User: The target is protein TonB from Aureibacter tunicatorum: MMILLGLNATFSFAQNGEKAKRKYKIRDNEKVYFRPDERPTYKDGRKAYFSELSRSLNYPIKARRFGIDGRVLVEVLLDEHGNIYGTEILEGPGYGLNEEAERVVLKIKGWLPAKENNEPVKSSIIIPVIFYLRK

The starting nanobody, numbered sequentially like the target, is: QVQLVESGGGLVQAGGSLRLSCAASGFTISNLRVAWYRQAPGKEREWVAAIYSSSGFIRYADSVKGRFTISRDNAKNTVYLQMNSLKPEDTAVYYCNVRGIGSSGVRVDYWGQGTQVTVSA

Co-folded model of the target and the binder:
Amino acid sequence: MMILLGLNATFSFAQNGEKAKRKYKIRDNEKVYFRPDERPTYKDGRKAYFSELSRSLNYPIKARRFGIDGRVLVEVLLDEHGNIYGTEILEGPGYGLNEEAERVVLKIKGWLPAKENNEPVKSSIIIPVIFYLRK
Amino acid sequence: QVQLVESGGGLVQAGGSLRLSCAASGFTISNLRVAWYRQAPGKEREWVAAIYSSSGFIRYADSVKGRFTISRDNAKNTVYLQMNSLKPEDTAVYYCNVRGIGSSGVRVDYWGQGTQVTVSA
């Protein structure tokens, strides 16, 4: 599942023998794992999550009026209990789409936390939210 | 034109209070992460507090927890840092940081110019 991989395009690289695969970033003085040993999971499974996401989305009036489609990338911060404690928009077309994507992502509860060395940890994931007018 | 302006700094005696403001113009900050940082002379900039997007989740550095309060007024497009029980160690230039979306649709960091807070013994 590509969404739960977080910013998994992050490269490991070497600089004359200095090489590290990053598993976390420091955010607000805390480790937040984007590549934990065990990724966070939705309690009812991936299919149920995206079904609920799709069902909950409203197409913003401005975006519909101007014919704006697009993908919003929402970074979601999860605590050691699977509760969302922050979101950030990484990319989005605007026209209300960014705000609507964030609203729905925040509404949906039921994440199970990531684990690192078998301990629950704070983590981040990226959820793509797709808006498409022509079906 | 996108702009962040901090205000409310000044000179205050230890034990006193100040309220810092970070006012945004040219974009809406109500759904964005806003953070306060500070930098004392000769020291590295350090994170102080953050308020996350529409969730309203709030985080504080241990050194200010219980004394400082971050809040948001969406009607004024402004974030505040209420600083109580100030100590000389709180003396620093305080900066507002907002992570927004630029005209290209990609995340951009915005920083204010900073406001000086000086706490005298």

Model: Every structure and binding effect here, however plausible, is a prediction rather than a measurement.

User: The binder's S104, in CDR3, has no steady contact with the target. Does S104->D compromise recognition?

Model: Yes, predicted recognition is compromised. D104 only grazes the target's P93, and the pose shifts. The binder's R107 loses its salt bridge to the target's E75, and its backbone pairing with the target's L90 gives way to a different hydrogen bond. An added acid may be unwelcome near this acidic surface.

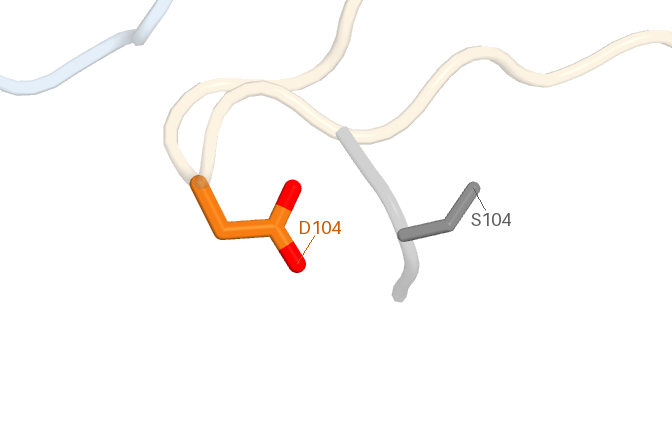
S104->D, with the old binder laid onto the new pose, shows the old side chain in gray and the new in orange; target residues, blue in these views, are too distant to appear. Here and below, any dashes link polar atoms that lie close in one sampled model; a bond that most other predictions lack is treated as absent in the text.

User: In CDR1, N31 brushes the target's E99 and E102, while R33 forms a salt bridge with its D28 and rests against its E88. G105 in CDR3 pairs with the backbone of the target's G92. Would ordering N31->E + R33->N + G105->E give me a better binder?

Model: No, a far worse binder is predicted, with no reliable placement on the target. Removing a positive charge and adding acids probably works against the target's carboxylates, though no single edit can be blamed.

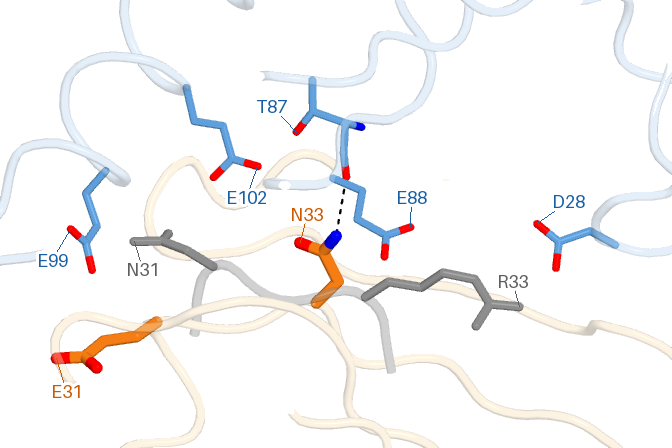
R33->N and N31->E are shown with the target's D28, E88, E99 and E102.

User: S30 and V34 in CDR1 make no lasting contact, and S54 in CDR2 just reaches the target's L106. Were the binder to carry S30->Y + V34->A + S54->G, how would it fare against the parent sequence?

Model: Likely better, by prediction, and this becomes the parent sequence. None of the new residues holds a steady contact, but the binder's Y52 now leans on the target's E88, and its F57 on the target's G86. The loops may settle differently, though the contacts do not show which edit matters.

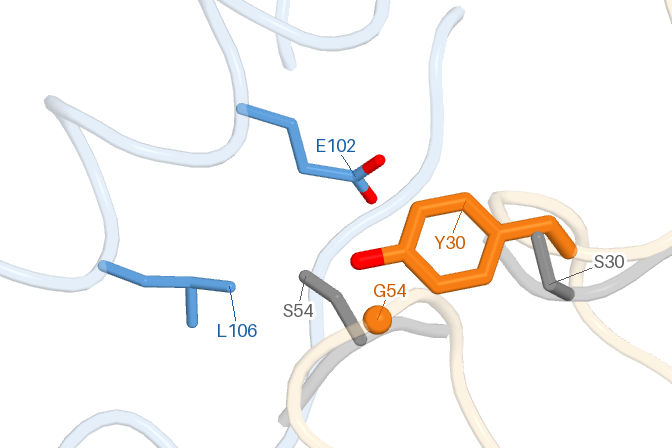
S54->G and S30->Y are shown with the target's E102 and L106.

User: I101 in CDR3 sits against the target's I89. Does the I101->L variant lose affinity?

Model: No, predicted affinity is about the same, and the parent sequence stays. L101 lies along the target's I89, L90 and E91. Similar in size and greasiness, leucine seems to do the same job despite touching more.

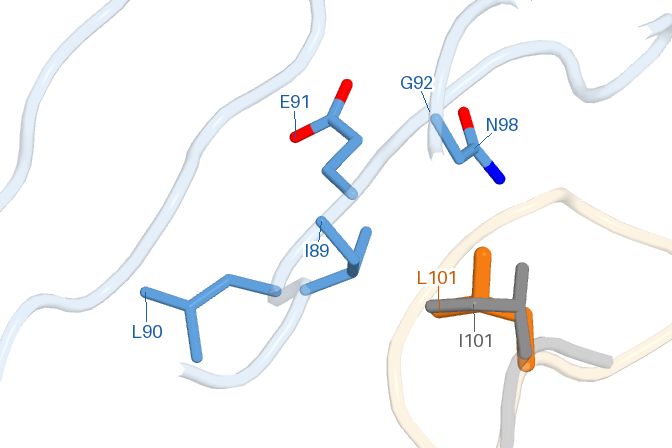
I101->L is shown with the target's I89, L90 and E91.

User: I29 in CDR1 has no stable target contact. Does I29->F compromise recognition?

Model: No, modelled recognition is essentially unaffected, and the edit is not kept. F29 also stays clear of the target, so the ring apparently has nothing to add.

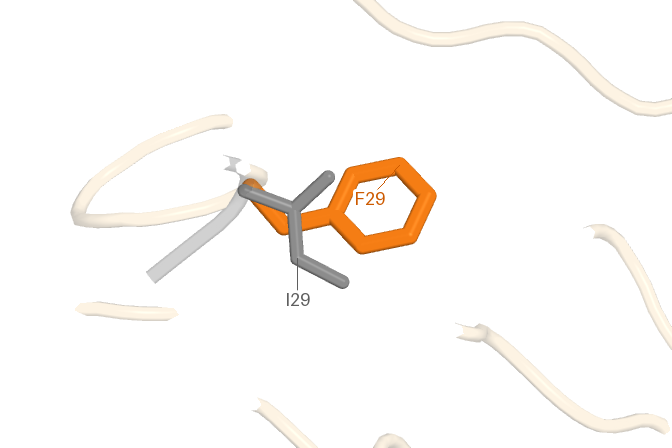
I29->F is shown with no target residue near enough to draw.

User: A50 in CDR2 grazes the target's D28. R99 in CDR3 lies against the target's E88, forming a salt bridge, and near its like-charged R27. Would ordering A50->M + R99->F give me a better binder?

Model: No, a much worse one is expected. M50 still only grazes D28, and F99 hardly reaches E88. The binder's R33 also loses its salt bridge to D28, and its Y52 stops leaning on D28 and E88. Lost charge pairing is a likely cause, and methionine's bulk may contribute.

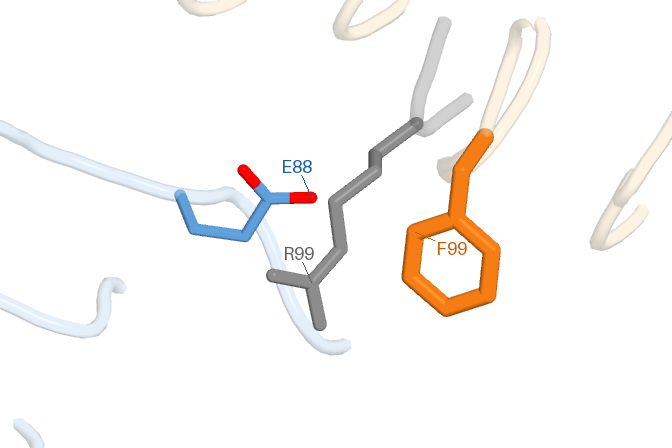
R99->F is shown with the target's E88.

User: R59 in CDR2 forms a salt bridge with the target's E30, rests on its D28 and Y85, and is near its K122. R99 pairs with the target's E88. How would R59->I + R99->K fare against the parent sequence?

Model: Likely far worse, with no dependable pose predicted. Isoleucine cannot form a salt bridge, and lysine keeps the charge but lacks arginine's broad hydrogen-bonding head. Either could be responsible.

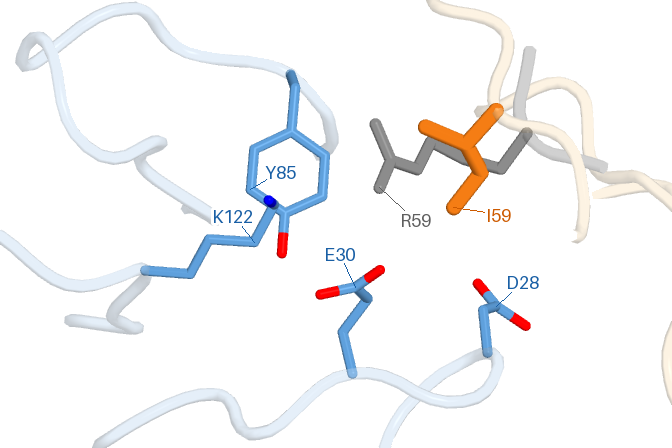
R59->I is shown with the target's D28, E30, Y85 and K122.

User: S55 in CDR2 lightly touches the target's L106, and R59 has the contacts just described. Does the S55->Y + R59->K variant lose affinity?

Model: Yes, predicted affinity falls sharply. Y55 skims the target's K109. K59 keeps the salt bridge to E30 but no longer rests on D28 or Y85. Charge alone may be insufficient at 59, or tyrosine may be too large at 55.

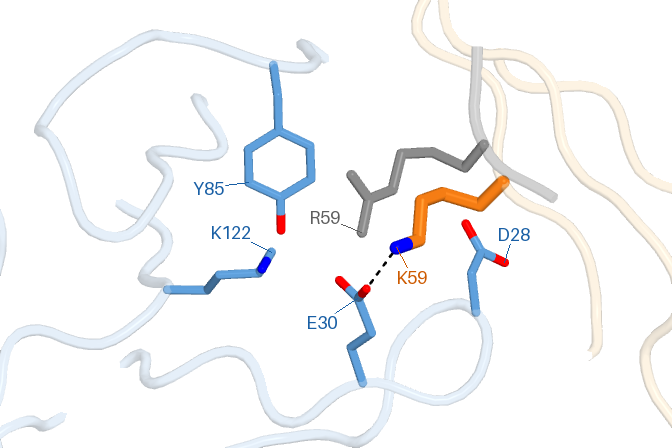
R59->K is shown with the target's D28, E30, Y85 and K122.

User: R107 in CDR3 forms a salt bridge with the target's E75, lies against its L90 with a backbone hydrogen bond, and is near its R27. Does R107->Y compromise recognition?

Model: Yes, severely in the prediction, which finds no trustworthy pose. This lone edit marks R107 as important. Tyrosine cannot supply the charge for E75, and the backbone pairing may depend on that anchor.

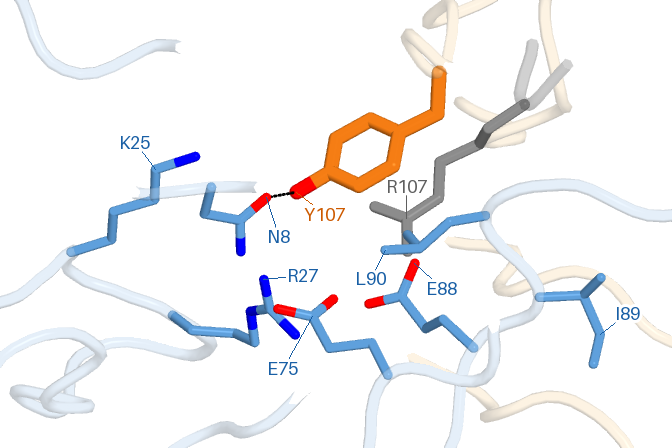
R107->Y is shown with the target's R27, E75, E88 and L90.

User: The binder's I29 is still without a steady contact, and its I101 rests on the target's I89. Would ordering I29->Q + I101->L give me a better binder?

Model: Yes, a better binder is predicted, and it becomes the parent sequence. Q29 brushes the target's I89, N98 and E99, while L101 lies against I89 and E91. The binder's A50, Y52 and R59 gain contact with the target's D28, Y85 and E30 respectively, though Y52 and F57 give up others. Since I101->L alone was neutral, the gain probably comes from glutamine suiting this polar edge, alone or together with leucine.

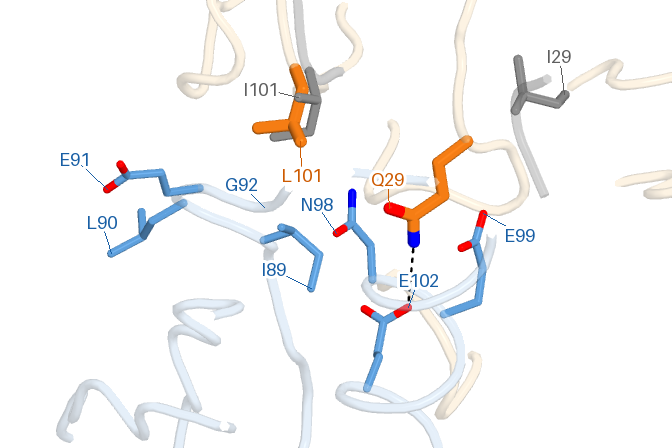
I101->L and I29->Q are shown with the target's I89, E91, N98 and E99.

User: L101 now rests on the target's I89 and E91. How would L101->F fare against the parent sequence?

Model: Likely far worse, as modelled. F101 touches the target's I89, L90 and E91, but the contacts just gained by the binder's A50, Y52 and R59 disappear. The larger, rigid ring may lever the binder out of position.

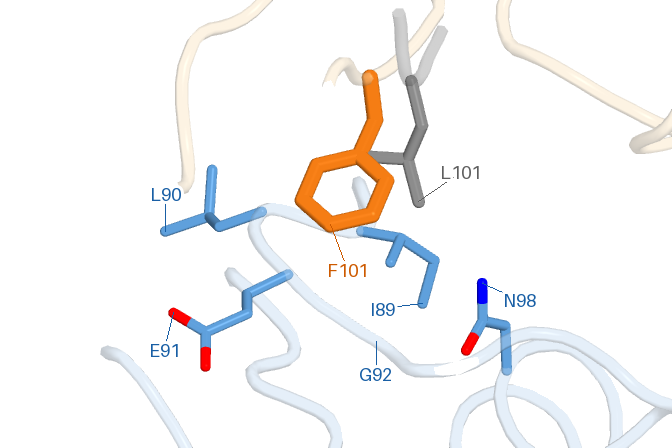
L101->F is shown with the target's I89, L90 and E91.

User: Y52 in CDR2 hydrogen-bonds to the target's D28 and lies across its L77, Y85 and G86. The binder's G105 skims the target's L90, E91 and G92. Does the Y52->V + G105->K variant lose affinity?

Model: Yes, predicted affinity is lost. V52 only grazes D28, Y85 and G86, while K105 hydrogen-bonds to the backbone at the target's G92 and P93. Losing tyrosine's reach and hydroxyl plausibly outweighs those bonds, although the edits are not separated.

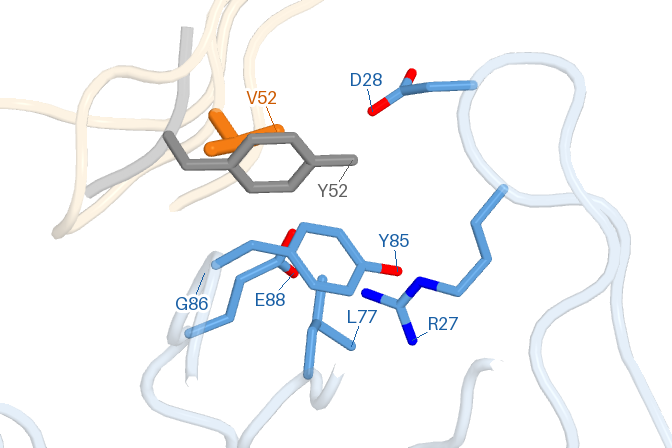
Y52->V is shown with the target's D28, L77, Y85 and G86.

User: The binder's S55 now hydrogen-bonds to the backbone of the target's Y85, and its L101 rests on the target's I89 and E91. Does S55->D + L101->Q compromise recognition?

Model: Yes, predicted recognition is badly compromised. D55 has no steady contact, while Q101 keeps I89 and hydrogen-bonds to the target's N98. Aspartate cannot donate a hydrogen bond as serine does, and glutamine is a more polar partner for I89. Either may be costly.

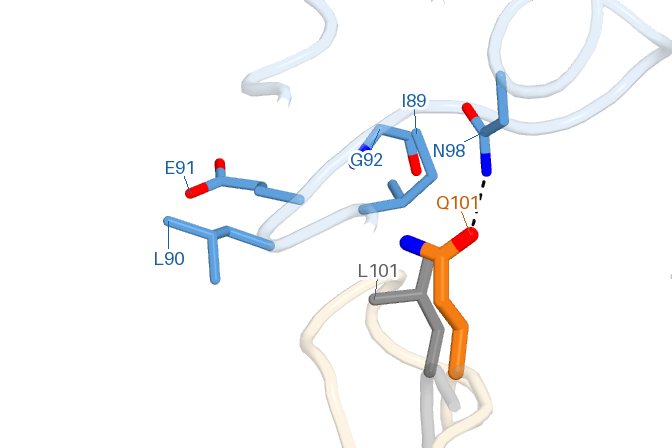
L101->Q is shown with the target's I89, E91 and N98.

User: The binder's R33 pairs with the target's D28 and leans on its E88, and the binder's A50 also sits against D28. Would ordering R33->H + A50->Y give me a better binder?

Model: No, a far worse one is predicted, without a credible pose. Histidine is mostly uncharged, and tyrosine may crowd the space around D28, so the pair could disrupt that site through both charge and shape.

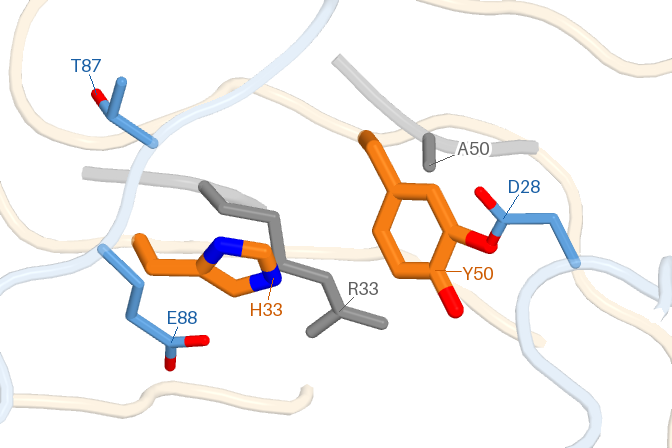
R33->H and A50->Y are shown with the target's D28, T87 and E88.

User: Besides R33 at the target's D28 and E88, the binder has S55 bonded to the backbone of the target's Y85, and F57 in CDR2 against that same residue. How would R33->H + S55->G + F57->P fare against the parent sequence?

Model: Likely worse, by prediction. H33 hydrogen-bonds to D28 and E88 but forms no salt bridge. G55 loses its hydrogen bond, while P57 still touches Y85. Weaker polar anchoring is a plausible cause. Histidine is accommodated here, suggesting that A50->Y contributed to the previous collapse.

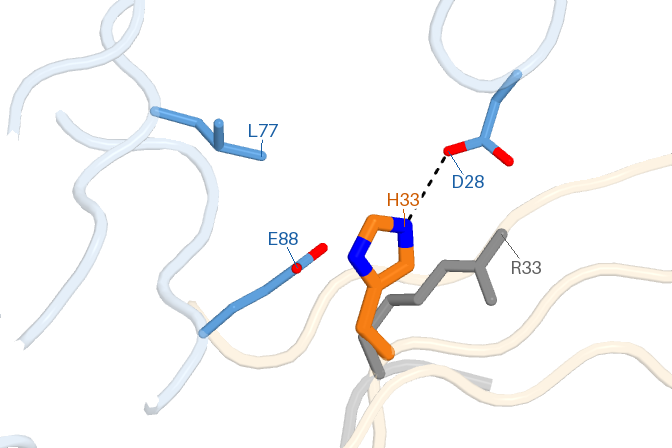
R33->H is shown with the target's D28, L77 and E88.

User: The binder's Y52 spans the target's D28, L77, Y85 and G86. Its S53, also in CDR2, hydrogen-bonds to the target's E102, and its R99 pairs with the target's E88. Does the Y52->N + S53->H + R99->H variant lose affinity?

Model: Yes, a large loss is predicted, and no pose can be trusted. An aromatic surface, a small hydroxyl side chain and a positive charge all go at once, so their shares are unclear.

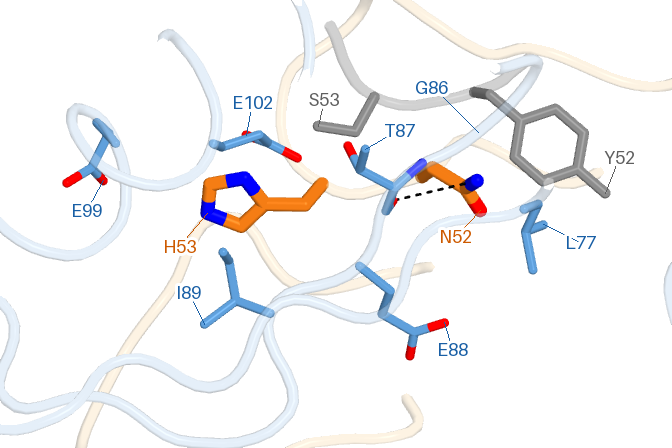
Y52->N and S53->H are shown with the target's L77, G86, E88 and E102.

User: The binder's S55 hydrogen-bonds to the backbone of the target's Y85. Does S55->T compromise recognition?

Model: No, predicted recognition improves, and this becomes the parent sequence. T55 keeps the bond and also nestles against Y85, probably through its added methyl group. The binder's Y52 switches its hydrogen bond from the target's D28 to E88, and its F57 reaches the target's E30 and K122. The binder's S53 lets go of the target's E102.

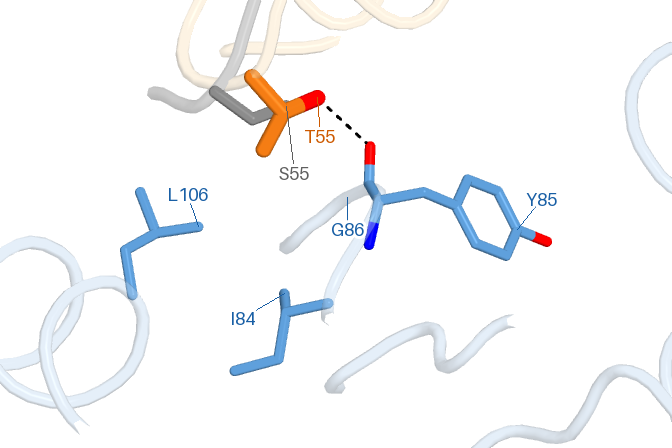
S55->T is shown with the target's I84, Y85, G86 and L106.

User: The binder's Y52 now lies on the target's L77, G86 and E88, hydrogen-bonding to the last. Would ordering Y52->I give me a better binder?

Model: No, a worse binder is expected. I52 rests only on the target's Y85, and the binder's F57 loses the target's E30 and K122. New bonds from the binder's S53 to the backbone of the target's T87 do not compensate. As with valine, a shorter aliphatic side chain seems unable to replace the ring and hydroxyl.

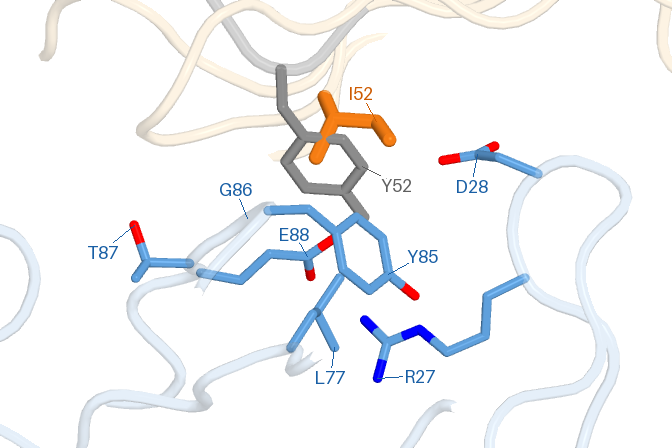
Y52->I is shown with the target's L77, Y85, G86 and E88.

User: Which design is best overall?

Model: The one carrying I29->Q + S30->Y + V34->A + S54->G + S55->T + I101->L, predicted to bind far better than the start, with a confidently modelled interface: QVQLVESGGGLVQAGGSLRLSCAASGFTQYNLRAAWYRQAPGKEREWVAAIYSGTGFIRYADSVKGRFTISRDNAKNTVYLQMNSLKPEDTAVYYCNVRGLGSSGVRVDYWGQGTQVTVSA

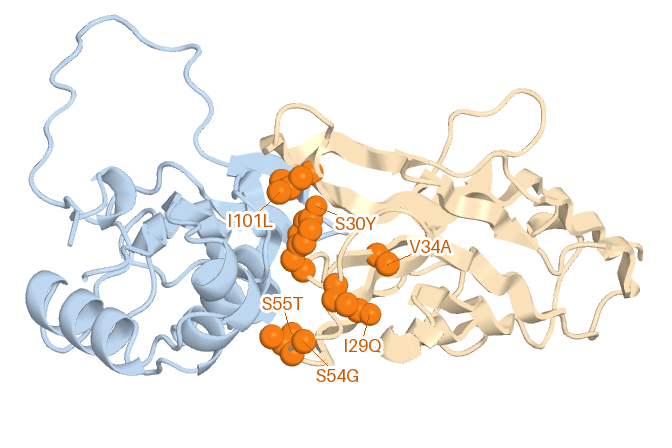
The final complex shows the target in pale blue, the binder in pale orange and the side chains that differ from the start as orange spheres.

User: What does this target want from a binder?

Model: The predictions favor arginines facing its acids: binder R33 at target D28, R59 at E30, R99 at E88, and R107 at E75 and E88, with R107 also pairing with the target's L90 backbone. Only R107 was changed alone, but every variant replacing any of these fared worse.

They also favor tyrosine at binder position 52, across the target's L77, G86 and E88, a small hydroxyl side chain at 55, preferably threonine, beside the target's Y85, and leucine or isoleucine at 101 against the target's I89. In the final model, the binder's W47 and A50 sit against the target's D28, its F57 against Y85, and its Y30 against I89, N98 and E99. Glutamine appears useful at binder position 29.

The predictions argue against phenylalanine at binder position 101, aliphatic replacements at 52 and aspartate at 104. From combined edits only, they also discourage other added acids and bulky residues at 50 or 55.